# Design review: a minibinder against a fungal Nudix hydrolase domain

An arginine stands out in this site, set between a glycine-rich pocket and a rim crowded with glutamates. It belongs to the target, a Nudix hydrolase domain-containing protein from leotiomyceta. Every structure and binding outcome here is computed, not measured.

Target sequence: MNPRVGVGVVILNREGKIILGKRKGSHGAGTWAFPGGHLEFGESFESCAVREVLEETGLPIHDVRFLTVTNDVMEAEGKHYITVYVGAIVKDDTAQPQILEPEKCDEWRWISWEDVRLWFDKQVQTEGMETSDDQPRLFIPLLNLFRQRPAFDPRKSYASAQE

Starting binder, 85 residues: GLTPSQLKMYFKLSVEITDLQRLLAAVSALGGSAAAKKLKLRVEIALRKAQRKQKRVARGEDEDDIEADDYFFGSSTAADIARAQ

A model of the two together, with the target as the first chain:
Amino acid sequence: MNPRVGVGVVILNREGKIILGKRKGSHGAGTWAFPGGHLEFGESFESCAVREVLEETGLPIHDVRFLTVTNDVMEAEGKHYITVYVGAIVKDDTAQPQILEPEKCDEWRWISWEDVRLWFDKQVQTEGMETSDDQPRLFIPLLNLFRQRPAFDPRKSYASAQE
Amino acid sequence: GLTPSQLKMYFKLSVEITDLQRLLAAVSALGGSAAAKKLKLRVEIALRKAQRKQKRVARGEDEDDIEADDYFFGSSTAADIARAQ
């Protein structure tokens, strides 16, 4: 078996919030992840990001930029991904993501990066303890983004464009 | 040349594409309500995915790579869409 390549899409609005979705019906069910999917043969990162976001949320995006890469070994699931994270800007700040594949996603949420980091910190602090079902849990590649790239902030790649 | 297994997948996808095309025609006749538009969008997405997958089979891509579409969020089938209605 070989590692596969995934693309995770950090979609930003003017407020600097990003979109996460609650996974359903597959590995990591009940955890929160960026929209995205497999990089297909012959696709650019931008092409993959635009396609996956449109298919999953109906949102048009633009200004796709490379952000970072993680190495994601998911032994319990028998999976290994190299995840390429790209940023993107939603074309319409008032648009709400649609649940276009309800067999695979329960909910989309706009959330601040600070709140995602708080979810991460709490999840790490309570690892190995009993926690309530109310505590959001992050999908393994998103946990790895924080662990492997602790200084990462997707808004930094777009800061000059806001001026 | 494609293997017998690849040919089987190709023709299975041809059936799925035909079913989705029929479903798209039916949904397009429902008019412009928000529910009908969302259903049409879901069917269009499923059709594009099936067509893209069939092209990958025709190129001789590894069947395991073609079936591995569960990384982030997966795909709806024609049956999934019909069942949700």
């Amino acid at each position: 078996m070989n590692p596969r390549v995934g693309v995770g899409v950090v979609i930003l609005n003017r407020e600097g919030k990003i979109i996460l979705g609650k996974r359903k019906g597959s590995h990591g069910a009940g955890t929160w992840a960026f929209p995205g999917g497999h990089l297909e043969f012959g696709e650019s990162f931008e092409s993959c990001a635009v396609r996956e976001v449109l298919e999953e949320t109906g949102l048009p995006i633009h200004d796709v930029r490379f952000l970072t890469v993680t190495n994601d070994v998911m032994e319990a699931e028998g999976k290994h991904y190299i995840t390429v994270y790209v940023g993107a800007i939603v074309k319409d700040d008032t648009a709400q993501p649609q649940i276009l594949e309800p067999e695979k996603c329960d909910e989309w949420r706009w959330i601040s990066w600070e709140d995602v980091r708080l979810w991460f910190d709490k999840q790490v602090q309570t690892e190995g303890m009993e926690t309530s079902d109310d505590q959001p849990r992050l999908f393994i590649p998103l946990l790895n983004l924080f662990r492997q790239r602790p200084a990462f902030d997707p808004r930094k790649s777009y800061a000059s464009a806001q001026e | 040349g494609l293997t017998p297994s690849q040919l089987k997948m190709y023709f299975k996808l041809s059936v799925e594409i035909t079913d989705l095309q029929r479903l798209l025609a039916a949904v397009s006749a429902l008019g412009g309500s928000a529910a009908a538009k969302k259903l049409k969008l879901r069917v269009e997405i499923a059709l594009r995915k099936a067509q893209r997958k069939q092209k990958r089979v025709a190129r001789g891509e590894d069947e395991d790579d073609i079936e591995a579409d569960d990384y982030f969020f997966g795909s709806s089938t024609a049956a999934d869409i019909a069942r949700a209605q």

In the starting model, the binder's second helix lays basic side chains against target E40, E55, E101 and E103. The following loop places binder Y71, F72 and F73 around the pocket and hydrogen-bonds through its backbone to that arginine, target R23.

## 1. K38Q and R52L

Once K38Q and R52L are in place, the binder is predicted to hold the target more loosely. In helix 2 of the starting design, K38 rests on target L100, while R52 forms salt bridges with target E40 and E55 despite lying near target R51. The variant has no reliable pose. Leucine cannot replace those bridges, a plausible cost, but neither mutation is tested alone. The starting design remains the current lead.

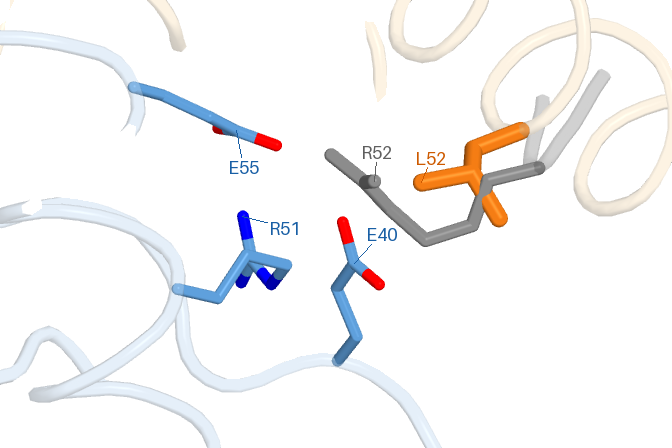
R52L beside target E40, R51 and E55, with the old side chain gray, the new one orange and target residues blue. Here and below, any dashes link polar atoms that lie close in one sampled model; the description keeps to bonds found in a majority of the models.

## 2. D64F, S76E and D80E

With D64F, S76E and D80E, predicted binding goes up. Binder loop residue 76, previously hydrogen-bonded to target E103, now bonds to its backbone and lies against target E101, E103 and K104. In helix 3, the longer E80 gains a salt bridge to target K104, while binder F64 only grazes target K79. The pose also shifts, so credit cannot be divided. All three mutations enter the current lead.

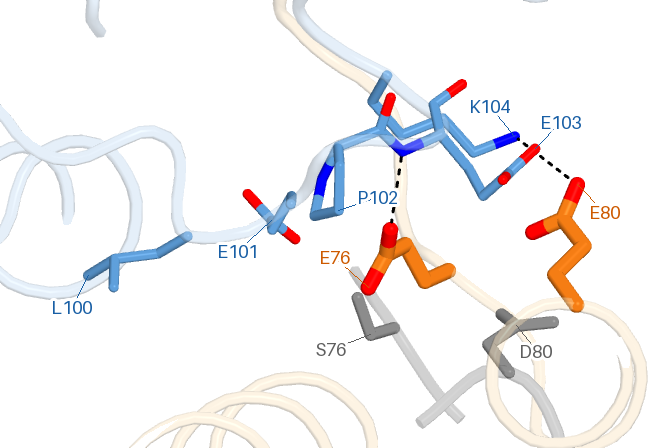
S76E and D80E beside the target loop from L100 to K104.

## 3. Y71F

For this binder, Y71F greatly hinders predicted binding. The loop tyrosine hydrogen-bonds to target D72 and T83 and sits against target M74, Y81 and P141. With phenylalanine, the binder cannot be placed with confidence. Only the hydroxyl is removed, which suggests that its hydrogen bonds help seat the ring. Y71 stays.

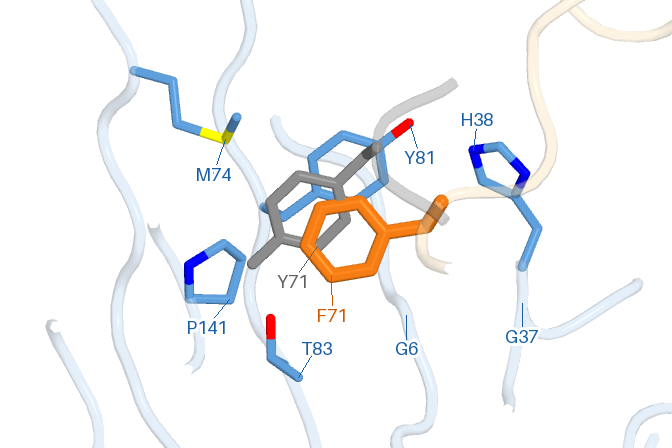
Y71F among target H38, M74, Y81, T83 and P141.

## 4. Y71F, S75G and E80D

The variant combining Y71F, S75G and E80D loses much of its predicted affinity. No dependable pose emerges. Besides removing the hydroxyl, it shortens the binder glutamate that reaches target K104 and puts a flexible glycine at a loop position with little contact. Y71F alone is already very costly, so the other effects cannot be separated. The current lead stands.

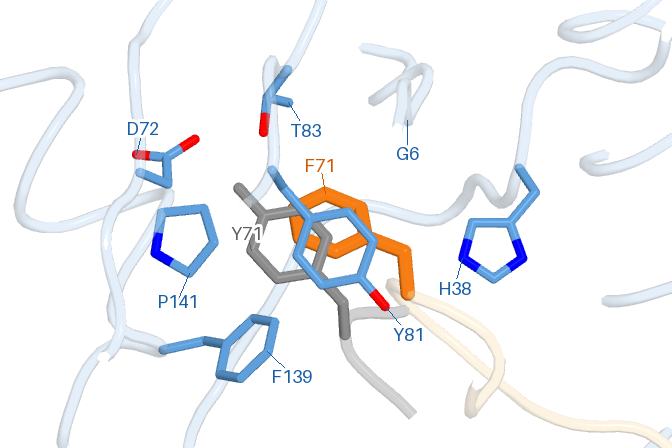
Y71F with target D72, Y81, T83 and F139.

## 5. F72P

The F72P variant is predicted to bind about as tightly as the current lead. Phenylalanine lies across target G6, V7, G36, G37, H38 and Y81. Proline meets target G36 and F139 and keeps the backbone hydrogen bond to target R23. Meanwhile, binder Y71 moves from target D72, M74 and P141 toward G6 and G37, perhaps compensating for the missing aromatic ring. The mutation is not adopted here.

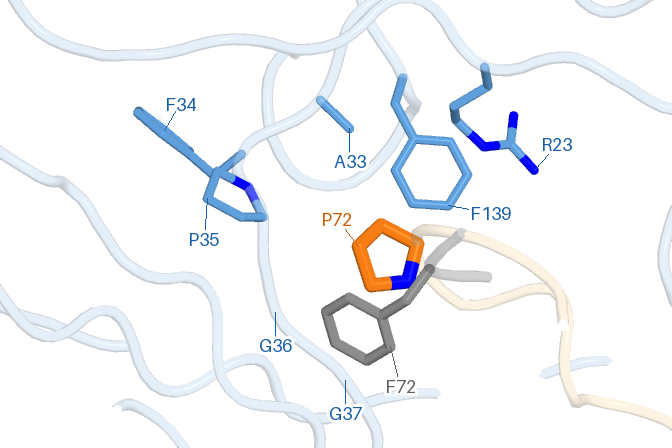
F72P near target R23, G36 and F139.

## 6. G74Q

Once G74Q is made, the modelled binder holds the target far more loosely. This loop glycine only brushes target E101 and K104, and the variant gives no trustworthy pose, so contacts do not explain the loss. The loop may need glycine's small size or backbone freedom. G74 is retained.

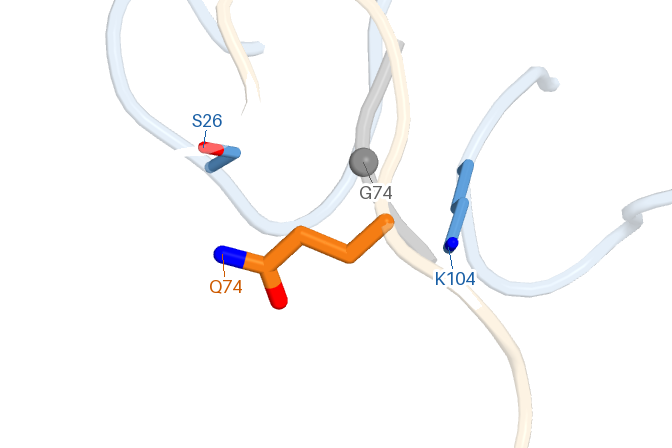
G74Q near target S26 and K104.

## 7. A84S

With A84S, computed binding goes up. Alanine and serine alike make only glancing contact with target E103 from helix 3. Elsewhere, binder D62 gains a salt bridge to target R4, which may contribute, although nothing at the mutated position explains the gain. S84 joins the current lead.

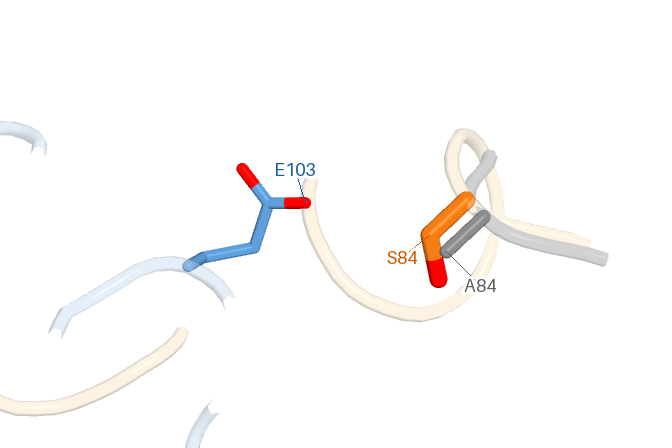
A84S beside target E103.

## 8. L30M and F72P

Together, L30M and F72P help predicted binding. Binder residue 30, in helix 1, has no lasting target contact in either form. P72 again meets target G36 and F139 and preserves the backbone bond to target R23. Binder D70 gains a salt bridge to that arginine, and binder F64 settles on target R4 as binder D65 leaves it.

F72P alone was neutral before A84S was present, so the gain could reflect L30M or the combination. Both mutations are carried forward.

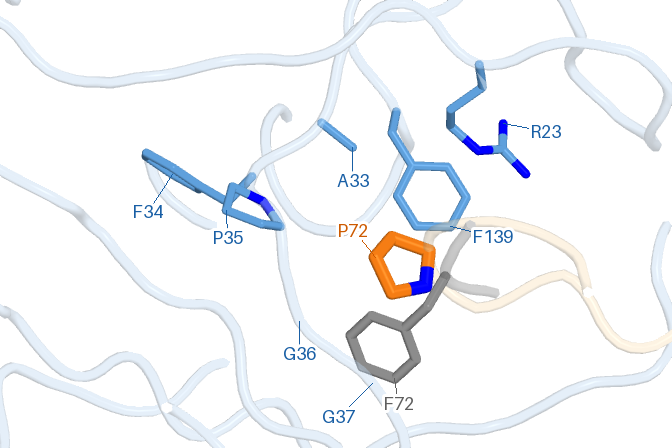
F72P with target R23, P35, G36 and F139.

## 9. K49H, F64Y and S75W

The K49H, F64Y and S75W variant loses a great deal of predicted affinity. In helix 2, the salt bridge from K49 to target E101 becomes a hydrogen bond from a shorter, mostly neutral histidine. Binder F64 rests against target M1, R4 and K79, whereas Y64 merely skims M1. Binder W75 makes as little contact as serine. Either of the first two changes could explain the drop, but none is isolated, and none is kept.

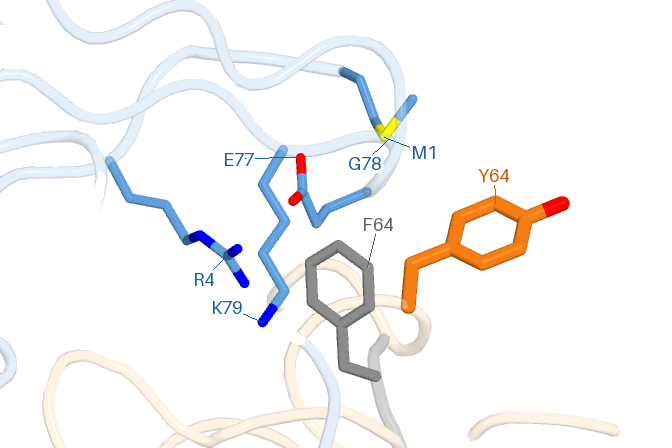
F64Y near target M1, R4 and K79.

## 10. E61Y, F64Q and Y71F

The variant with E61Y, F64Q and Y71F is expected to bind less tightly than the current lead. Binder loop residue 61 loses its faint contact with target R4 and F41. Q64 stays on target M1 and makes a backbone hydrogen bond to target R4, but lacks the ring's packing on R4 and K79. F71 occupies the pocket this time, without the hydrogen bond to target T83. That fits a role for the hydroxyl, though the mutations' shares are unknown. The current lead is unchanged.

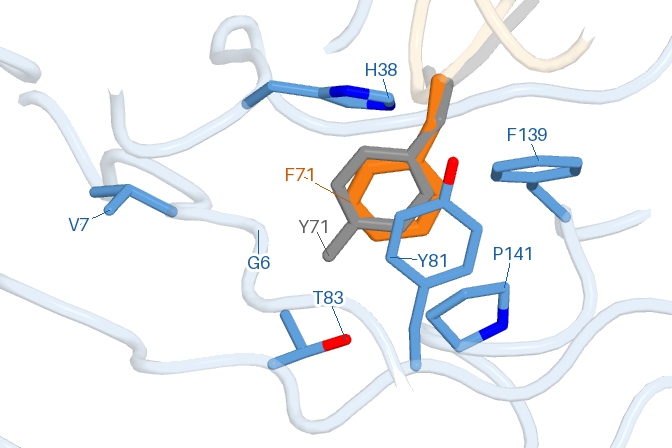
Y71F among target G6, H38, Y81, T83 and F139.

## 11. F64E

Once F64E is introduced, the binder is predicted to bind far more loosely. Like glutamine, glutamate touches target M1 and makes a backbone hydrogen bond to target R4. Binder D65 replaces D62 as the salt-bridge partner of R4, and binder R48 loses its bridge to target E55. A nonpolar ring against the long side chains of target R4 and K79 appears more useful here than an opposite charge. F64 stays.

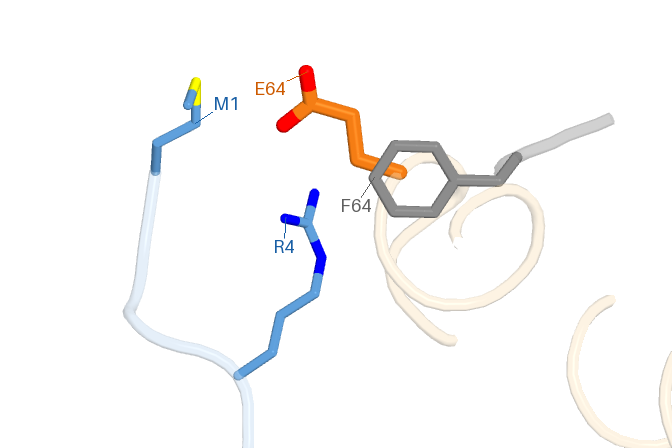
F64E near target M1 and R4, with the old binder laid onto the new pose.

## 12. R42K and E63F

With R42K and E63F, predicted binding goes down sharply. In the current lead, R42 in helix 2 leans on target P102, and loop residue E63 on target M1. The variant's placement is too uncertain to read new contacts, so the cause is unresolved. Both mutations are dropped.

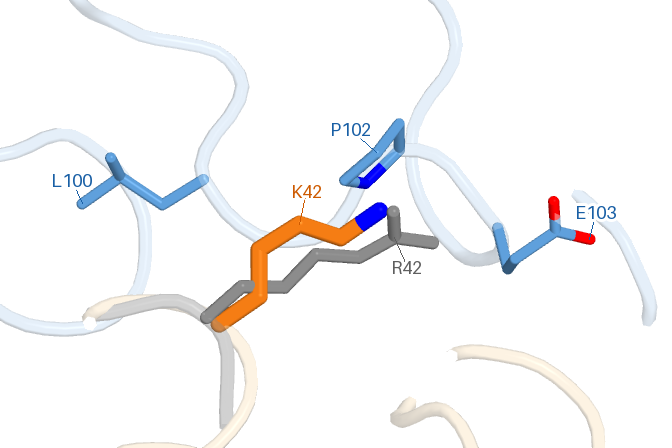
R42K near target L100, P102 and E103, with the variant laid onto the earlier design's pose.

## 13. E63D, E76S and E80D

For this binder, E63D, E76S and E80D together strongly hinder modelled binding. Each shortens a side chain. Binder D63 leaves target M1, S76 hydrogen-bonds to target E101 and E103 but no longer lies against K104, and D80 loses the salt bridge to target K104. Two of these mutations reverse changes from variant 2, and both results suggest that reach toward this lysine matters. The glutamates remain.

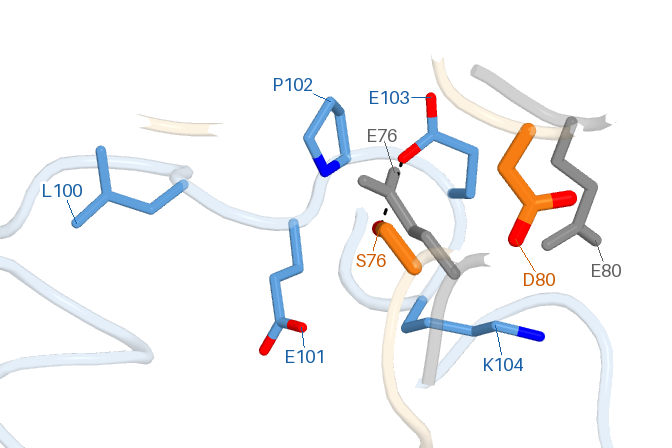
E76S and E80D beside target E101, E103 and K104.

## 14. D62W

The D62W variant suffers a large loss of predicted affinity. The loop aspartate pairs with target R4, while tryptophan finds no stable contact. The salt bridge from binder R56 to target E40 also disappears. Charge pairing seems more valuable than bulk at this position, and D62 is kept.

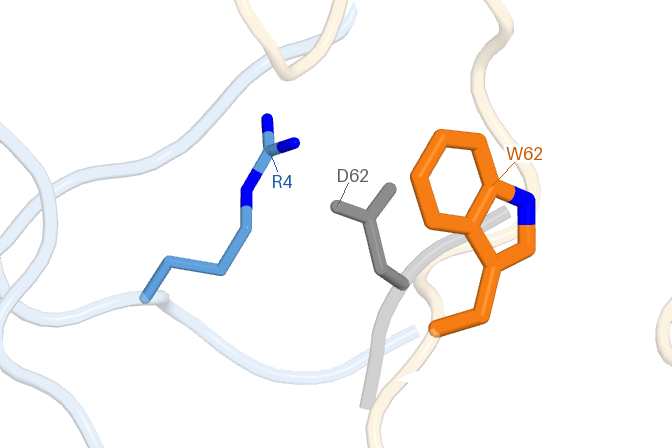
D62W beside target R4.

## 15. R59D

The R59D variant is predicted to bind far less tightly than the current lead. Arginine extends from helix 2 onto target F41, a contact the short aspartate does not keep. Binder F64 also loses its packing on target R4. Arginine's affinity for aromatic rings may matter, as may adding negative charge to a helix facing an acidic surface. R59 stays.

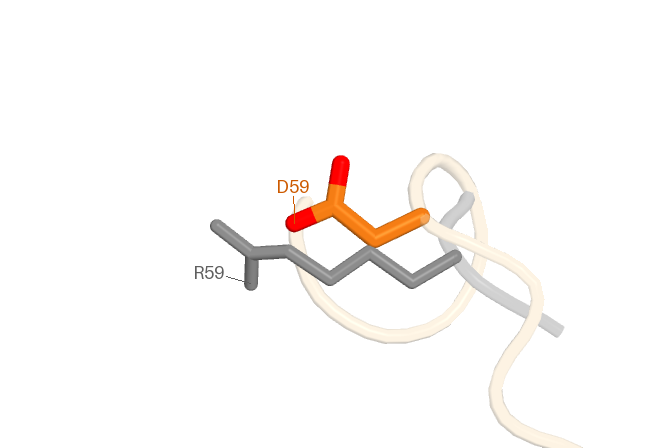
R59D with the old binder laid onto the new pose and no target residue close enough to draw.

## 16. S75I

Once S75I is in place, the binder is predicted to hold the target more tightly. The loop serine grazes target E101 and K104, and isoleucine grazes only K104, so direct contact does not explain the gain. Binder K49 adds a salt bridge to target E56, possibly because the branched side chain alters how the loop sits. This variant becomes the current lead.

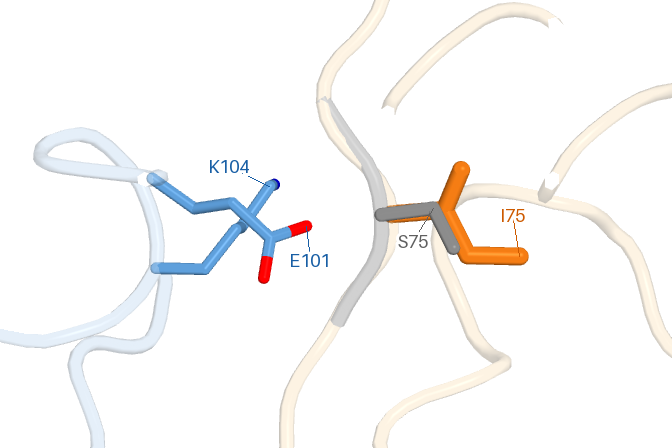
S75I near target E101 and K104.

## The resulting design

The best design overall is variant 16, which carries L30M, D64F, F72P, S75I, S76E, D80E and A84S. It is predicted to bind far better than the starting binder, and its interface is modelled with confidence.

Final sequence: GLTPSQLKMYFKLSVEITDLQRLLAAVSAMGGSAAAKKLKLRVEIALRKAQRKQKRVARGEDEFDIEADDYPFGIETAAEIARSQ

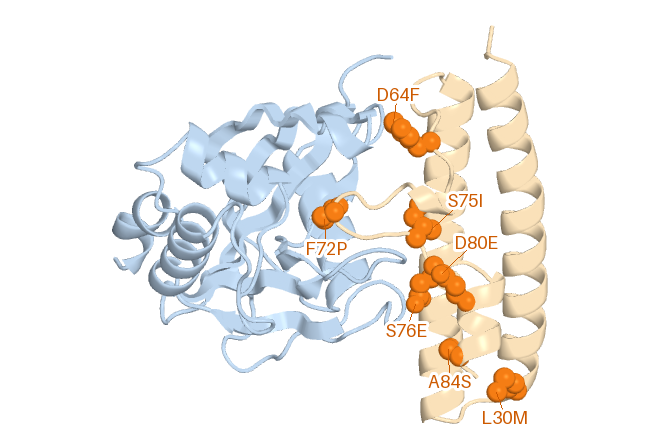
The whole final complex, with the target pale blue, the binder pale orange and side chains that differ from the start as orange spheres.

## What this target wants

The predictions favor a binder loop that fills the pocket beside target R23. Binder Y71 supplies a ring and a hydroxyl for target T83, and binder F73 lies against target C105 and W108. Position 72 accepts phenylalanine or proline, both keeping the backbone bond to target R23. Small G74 is preferred to glutamine, and isoleucine to serine at 75.

Around the pocket, the models favor phenylalanine at binder 64 against target R4 and K79, aspartate at 62 for target R4, and arginine at 59 on target F41. Less directly, combined mutations support long glutamates at binder 76 and 80 reaching target K104, and basic residues at 49 and 52 facing the target's glutamates.

The predictions argue against removing the binder's Y71 hydroxyl, shortening those glutamates or stripping positive charge from helix 2. They also warn against treating positions near target R4 alike: an acid at binder 64 and a bulky aromatic at 62 both fare poorly.